User: My target is CusF, a probable cation efflux protein from Bordetella petrii, and my binder is a nanobody.

Target: MSQSSNSDSTAQSAEGTGAIDALDTQSGTVKLSHGPIKSLNWPAMTMSFPVAEKKLLQGLKVGDKVKFSLRNGSSSPVITKITPTQ

Starting nanobody: EVQLVESGGGLVQTGGSLRLSCTASGSDADLYDMGWYRQVPGTQYELVAGIFNYVTPMYEDSVKGRFTISRDNAKNTLYLQMNSLKPEDTGMYYCAGRRPGNLRLSWGQGTQVTVSS

Modelled complex:
């Protein structure tokens, strides 16, 4: 559960929605065509993300519509939660 | 606050080359990640190439072997050398980056790249 008690522009986590374009369960990455994430100043775009745990990708397939959560990672934003929405 | 200014776009024939530059300035110009994003007409924005953690390059598969990203951290300047350009590379190219510990992106105004057949 994220909490922001300071109203500056720092963002360390966010949620988004999108569709899965590709999965690599061995490397633990997912390519998403996601909608805008306005709090992060991200437009609708296609980007690959590593996942925090490879098991998060279990049961997902290309074409699934998903809701996902992001946090800062060591070298890129990292998906911490990803679940089908429909 | 950070400001990103792109340059180097233009009109070029298929097979040609362009070099894009992006300079970050302002009080918050220490950008942990910087990248080039493009919007090809009729499509979403896509990350074309980026430098993550100040040093680690990444490329979209469609540009590997043709584009080279580099960064001068002392000058806060990101470069994209684009060779063997194709008409499908046409689009508006934006520089974007984020500060350490912050997922929010700061964006430049973009530079147009047009590749004629």
């Amino acid at each position: 559960m994220s909490q922001s008690s300071n109203s500056d522009s720092t963002a360390q986590s966010a949620e988004g929605t999108g569709a899965i374009d590709a999965l690599d369960t061995q490397s633990g990455t997912v390519k998403l065509s996601h909608g805008p994430i306005k709090s992060l100043n991200w437009p609708a775009m296609t980007m690959s993300f590593p996942v925090a745990e490879k098991k998060l990708l279990q049961g997902l397939k290309v074409g699934d519509k998903v809701k996902f959560s992001l946090r800062n990672g060591s070298s890129s934003p990292v998906i911490t939660k990803i679940t089908p929405t429909q | 606050e950070v400001q990103l200014v792109e340059s180097g776009g233009g009109l070029v024939q298929t097979g040609g080359s362009l070099r894009l530059s992006c300079t970050a300035s302002g009080s918050d110009a220490d950008l942990y990640d910087m990248g080039w994003y493009r919007q090809v007409p009729g499509t979403q924005y896509e990350l074309v190439a980026g430098i993550f953690n100040y040093v680690t390059p990444m490329y979209e598969d469609s540009v590997k072997g043709r584009f080279t990203i580099s960064r001068d951290n002392a000058k806060n300047t990101l470069y994209l050398q684009m060779n063997s350009l194709k008409p499908e590379d046409t689009g508006m190219y934006y520089c974007a980056g984020r500060r350490p510990g912050n997922l929010r992106l700061s964006w430049g105004q973009g530079t147009q790249v047009t590749v004629s057949s």

What is the site like?

Model: Target L40, L70 and P77 form a greasy pocket, bordered by Q12 and N72, that holds binder L103 from CDR3. Binder L105 rests on target W42, while the nanobody framework follows target P43 to T46. Numbering is sequential along each chain, not an antibody scheme. All structures and binding effects here are computed, not measured.

User: Does R104N/L105R weaken binding?

Model: Yes, it is predicted to, greatly. These CDR3 residues originally cover target L40, N41 and W42, and the variant has no reliable placement. A charge beside W42 may be costly, but either swap could be responsible.

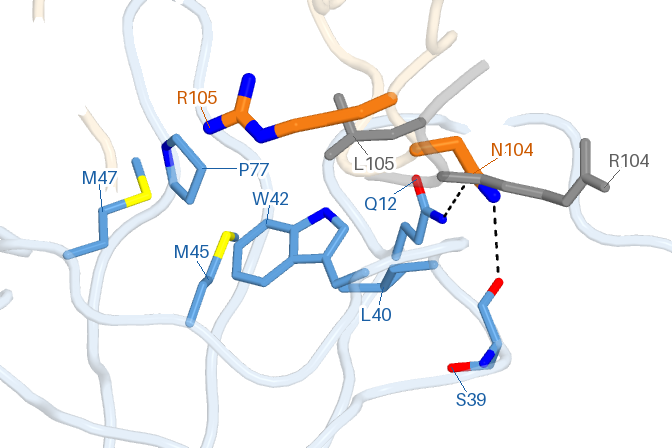
R104N/L105R near target L40 and W42, with old side chains gray, new ones orange and target residues blue. These views use one predicted model apiece and draw its polar contacts as dashes; the text counts only contacts that most of the models share.

User: Rate R98K/N102T as a modification.

Model: Neutral, most likely. In CDR3, lysine keeps arginine's hydrogen bond to target N72, while threonine gives up asparagine's bonds to the target backbone at S9 and A11, suggesting those are dispensable. The starting design remains the reference, our best so far.

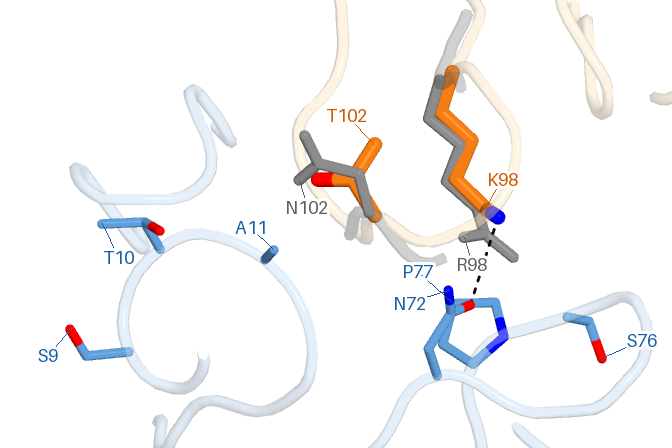
R98K/N102T near target S9, A11 and N72.

User: Judge the F52W/L105F variant: does binding drop?

Model: Yes, predicted binding drops. Either ring at CDR2 position 52 only grazes target S75, and binder F105 keeps leucine's backbone bonds and contact with target W42. The contacts don't explain the loss.

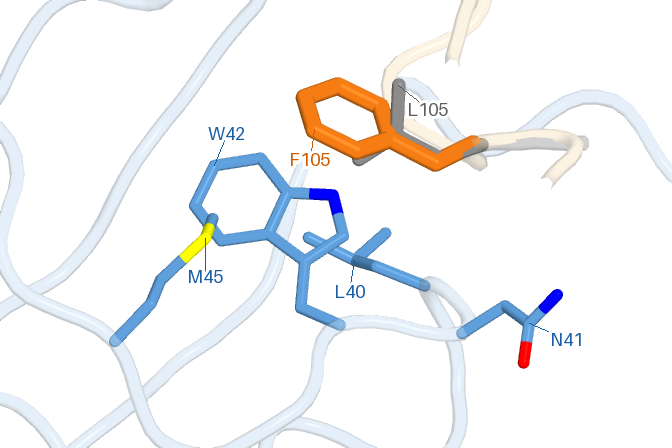
L105F near target L40, N41 and W42.

User: Does G101V/L103I/L105V weaken binding?

Model: Yes, sharply in the prediction, with no dependable bound arrangement. Binder G101 originally bonds to target N72, while the leucines cover the pocket and target W42. All the replacements branch close to the backbone, which may distort CDR3.

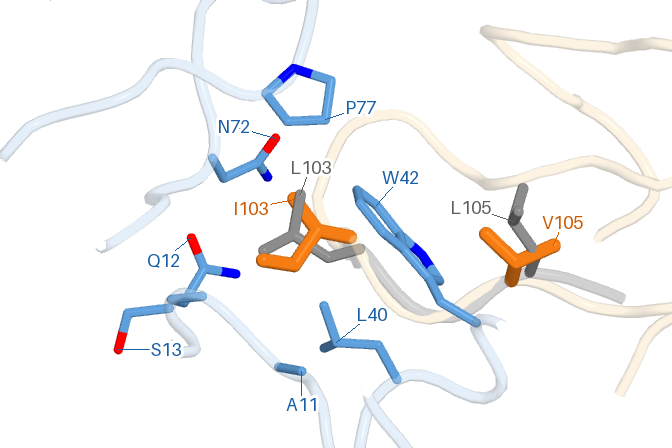
L103I/L105V near target L40, W42 and P77.

User: How would you rate N102T/L103H?

Model: Beneficial, most likely, and it becomes the reference. Binder T102 trades asparagine's contacts for a backbone bond with target G73. Binder H103 stays in the pocket, losing the backbone pairing with target A11 but bonding to the backbone of target R71. Elsewhere, binder L47 pairs with target T46, so the gain may reflect a wider resettling.

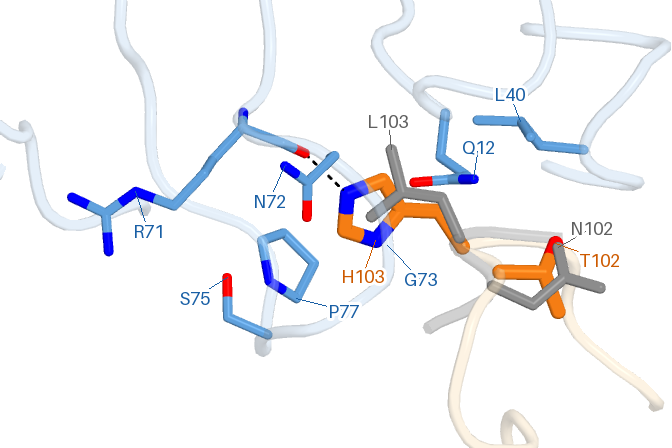
N102T/L103H near target L40, R71 and G73.

User: Judge F52W/M58Q: does binding drop?

Model: No, it is predicted to climb, making this the reference. In CDR2, Q58 hydrogen-bonds to the backbone of target S48, which methionine only brushes, while W52 has less contact with target S76 than phenylalanine does. The new bond may help, though neither swap is isolated.

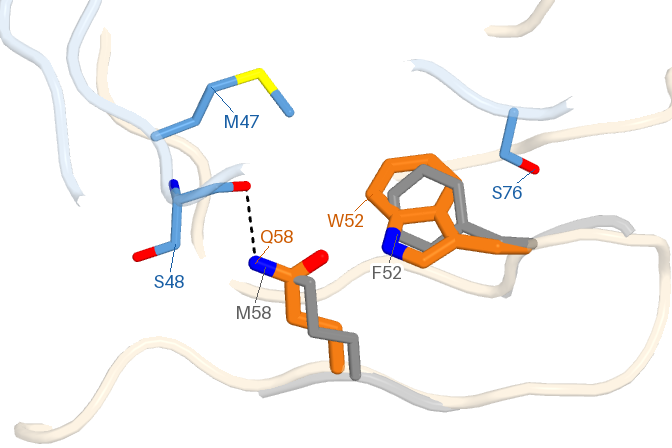
F52W/M58Q near target M47, S48 and S76.

User: Does Y32K/W52Y/H103L weaken binding?

Model: No, it strengthens predicted binding, and all three swaps enter the reference. Binder Y52 lies against target S75 and S76, and L103 regains its backbone pairing with target A11. These gains may outweigh the looser contact of CDR1's K32 with target S75 and the loss of binder Q58's bond.

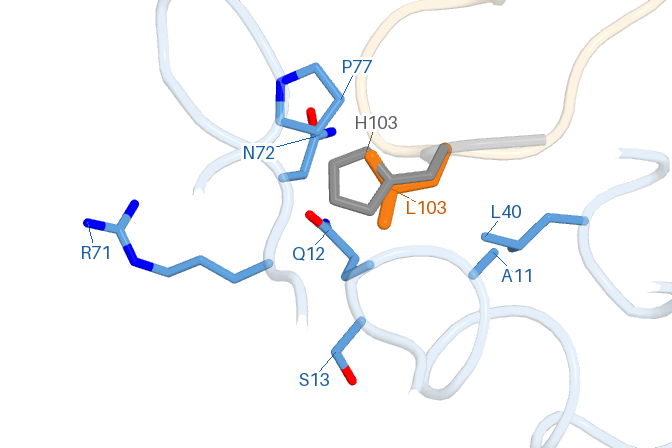
H103L near target A11, L40 and P77.

User: Rate T102S/R104L/L105R.

Model: Very harmful, most likely. Contacts hardly change: binder 102 stays peripheral, 104 still meets target L40, and 105 still meets target W42. One plausible cost is stripping water from arginine's charge where leucine sits comfortably.

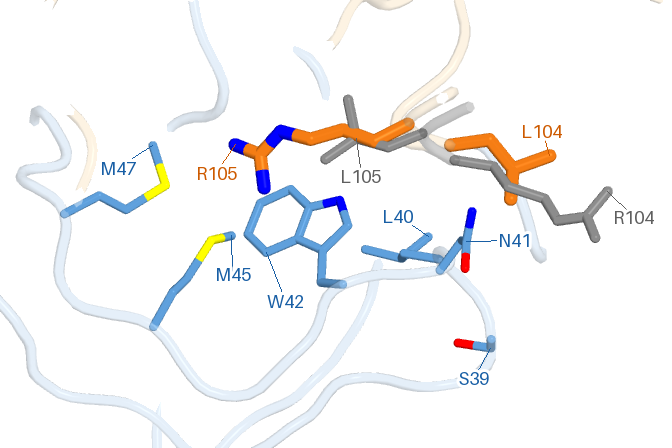
R104L/L105R near target L40, W42 and M45.

User: Judge T102G/L105F: does binding fall?

Model: Yes, computed binding falls steeply. Binder F105 spreads beyond target W42 onto N41 and M45, while binder L47 loses contact with target M47. The ring may be too bulky, and glycine may loosen CDR3.

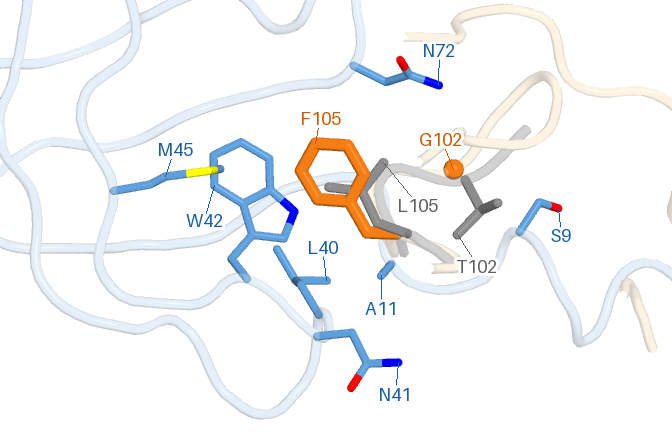
T102G/L105F near target A11, W42 and M45.

User: Does K32Y/L103F weaken binding?

Model: Yes, a large loss is predicted. Binder 32 stays marginal. Binder F103 reaches target A14 and L70 but loses the backbone pairing with A11, suggesting that the ring fits only by shifting the loop.

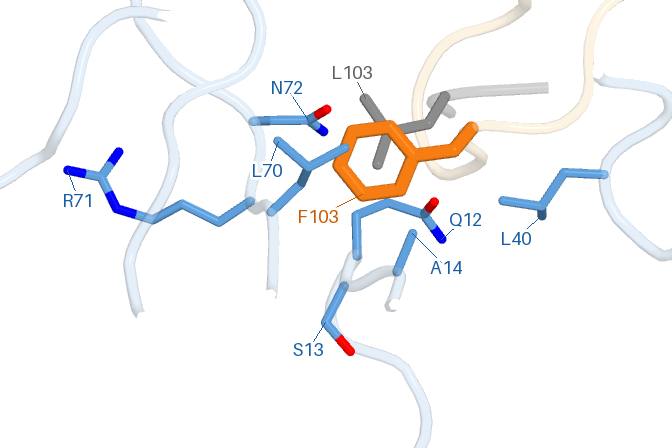
L103F near target A14, L40 and L70.

User: Rate N53K/Q58V as a modification.

Model: Strongly harmful, most likely. Both CDR2 positions only skim the target in the reference. Afterwards, binder K53 grazes target S75 and V58 has no lasting contact, which leaves so large a loss unexplained.

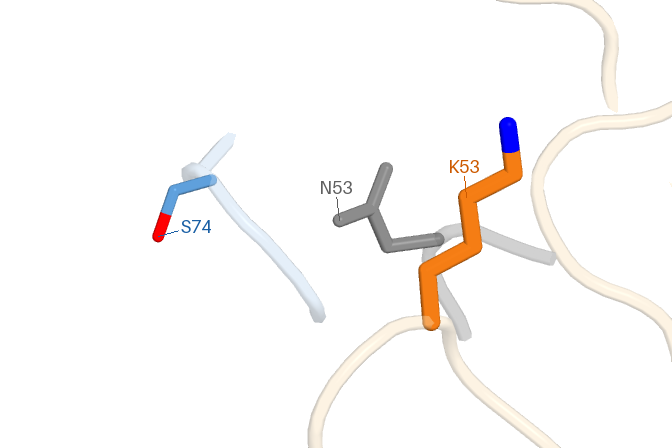
N53K near target S74.

User: Judge Y52D/L103D: does binding drop?

Model: Yes, modelled binding drops a long way. Binder D52 abandons target S75 and S76, while D103 loses target A11, Q12, S13 and R71. A short, charged side chain probably suits the greasy pocket poorly, though both swaps may contribute.

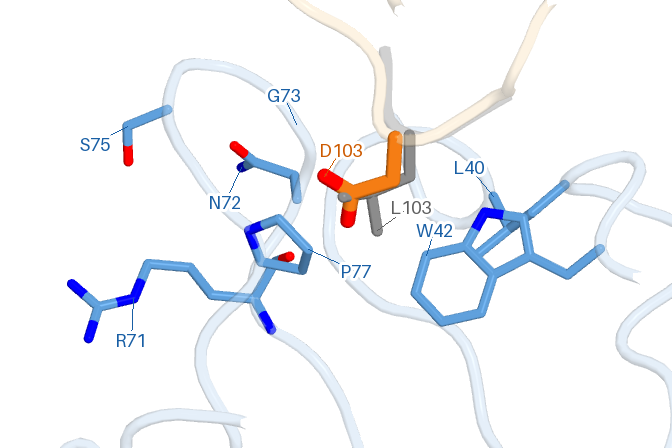
L103D near target L40, N72 and P77.

User: Does Y52L/T102S/L105M weaken binding?

Model: Yes, it is expected to. Binder L52 still meets target S75 and S76, S102 stays peripheral, and M105 still rests on target W42. Binder L47 loses contact with target M47, but the cause of the decline is unclear.

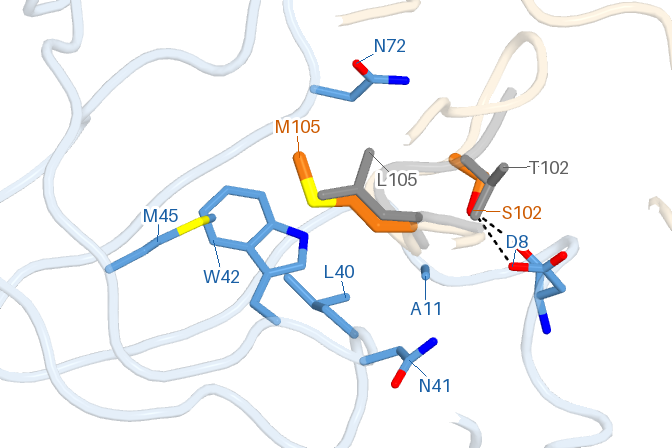
T102S/L105M near target A11, L40 and W42.

User: How does L103Q/L105T rate?

Model: Very harmful, most likely. Binder Q103 hydrogen-bonds to the backbone of target Q12 and S13 but leaves R71, N72 and P77. Binder T105 bonds to target W42 instead of packing against it. The polar bonds apparently cannot repay the lost hydrophobic contact.

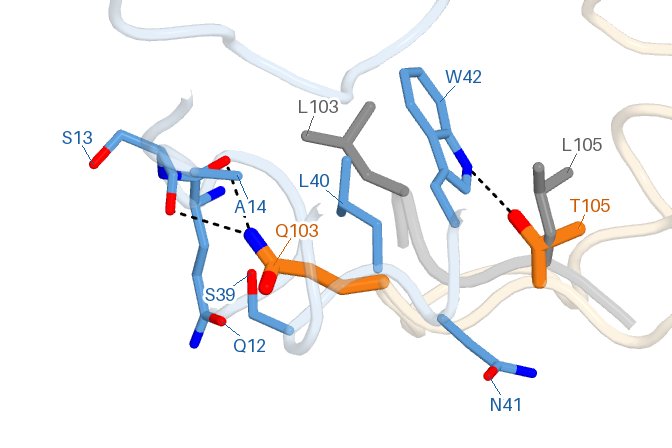
L103Q/L105T near target Q12, S13 and W42.

User: Judge Y52T/G101N: does binding decline?

Model: Yes, it declines in the prediction. Binder N101 keeps glycine's backbone bond to target Q12 and adds one to T10, but binder T52 scarcely reaches target S75. Losing tyrosine's ring may cost more than CDR3 gains, or the loop may need glycine.

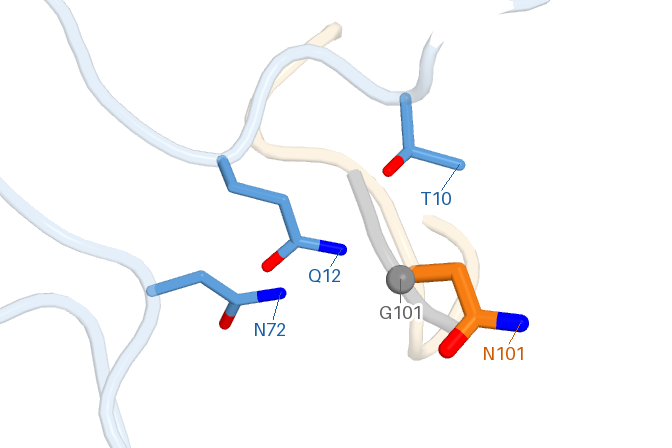
G101N near target T10, Q12 and N72.

User: Does Y52V/R98E/L103I weaken binding?

Model: Yes, the predicted loss is large. Binder V52 loses target S76, E98 leaves target P77, and I103 no longer reaches target S13 or R71. Binder L47 also loses its pairing with target T46. Leucine's shape may matter, but the charge reversal and smaller residue at 52 could too.

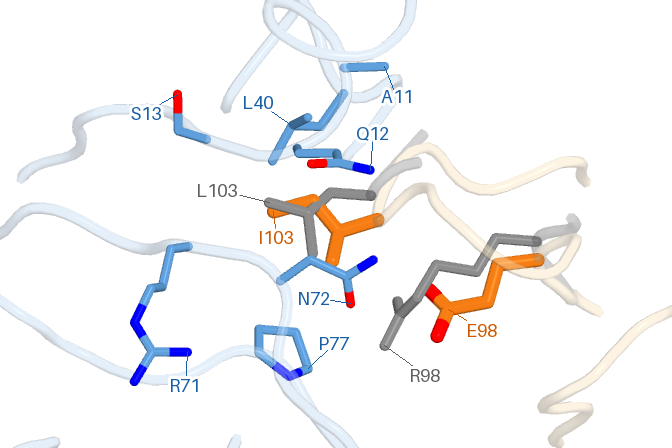
R98E/L103I near target S13, R71 and P77.

User: Which design comes out best overall?

Model: The one carrying Y32K/F52Y/M58Q/N102T, predicted to bind far better than the start.

Its sequence: EVQLVESGGGLVQTGGSLRLSCTASGSDADLKDMGWYRQVPGTQYELVAGIYNYVTPQYEDSVKGRFTISRDNAKNTLYLQMNSLKPEDTGMYYCAGRRPGTLRLSWGQGTQVTVSS

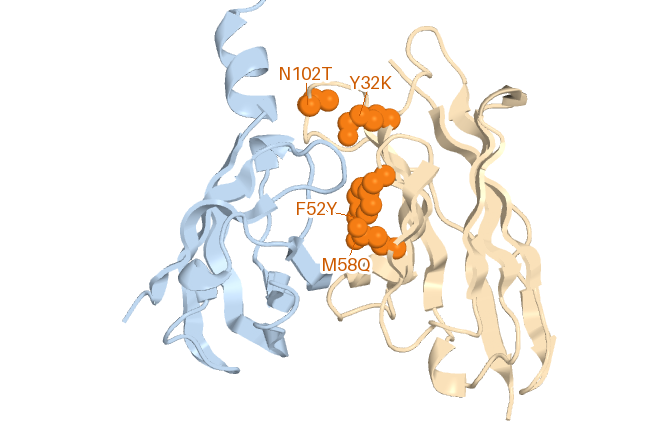
The whole final complex, with the target pale blue, the binder pale orange and side chains that differ from the start as orange spheres.

User: What does this target want from a binder?

Model: The predictions favor leucine at binder 103, filling the pocket by target L40 and P77, and leucine at 105 against target W42, both secured by backbone hydrogen bonds. They also favor tyrosine at binder 52 across target S75 and S76, with binder R98, G101 and R104 supporting CDR3's contacts.

The unvaried framework supplies the rest: binder Y37, Q44, Y45, L47 and W107 line target N41 to M47, and binder E60 forms a salt bridge with target K31.

The predictions discourage charge, phenylalanine or branching near the backbone at binder 103 and 105, and trading their packing for polar bonds, although histidine at 103 appears tolerable. Variants with a nonaromatic residue at binder 52 also fare worse. Every variant combines swaps, so these preferences remain inferences.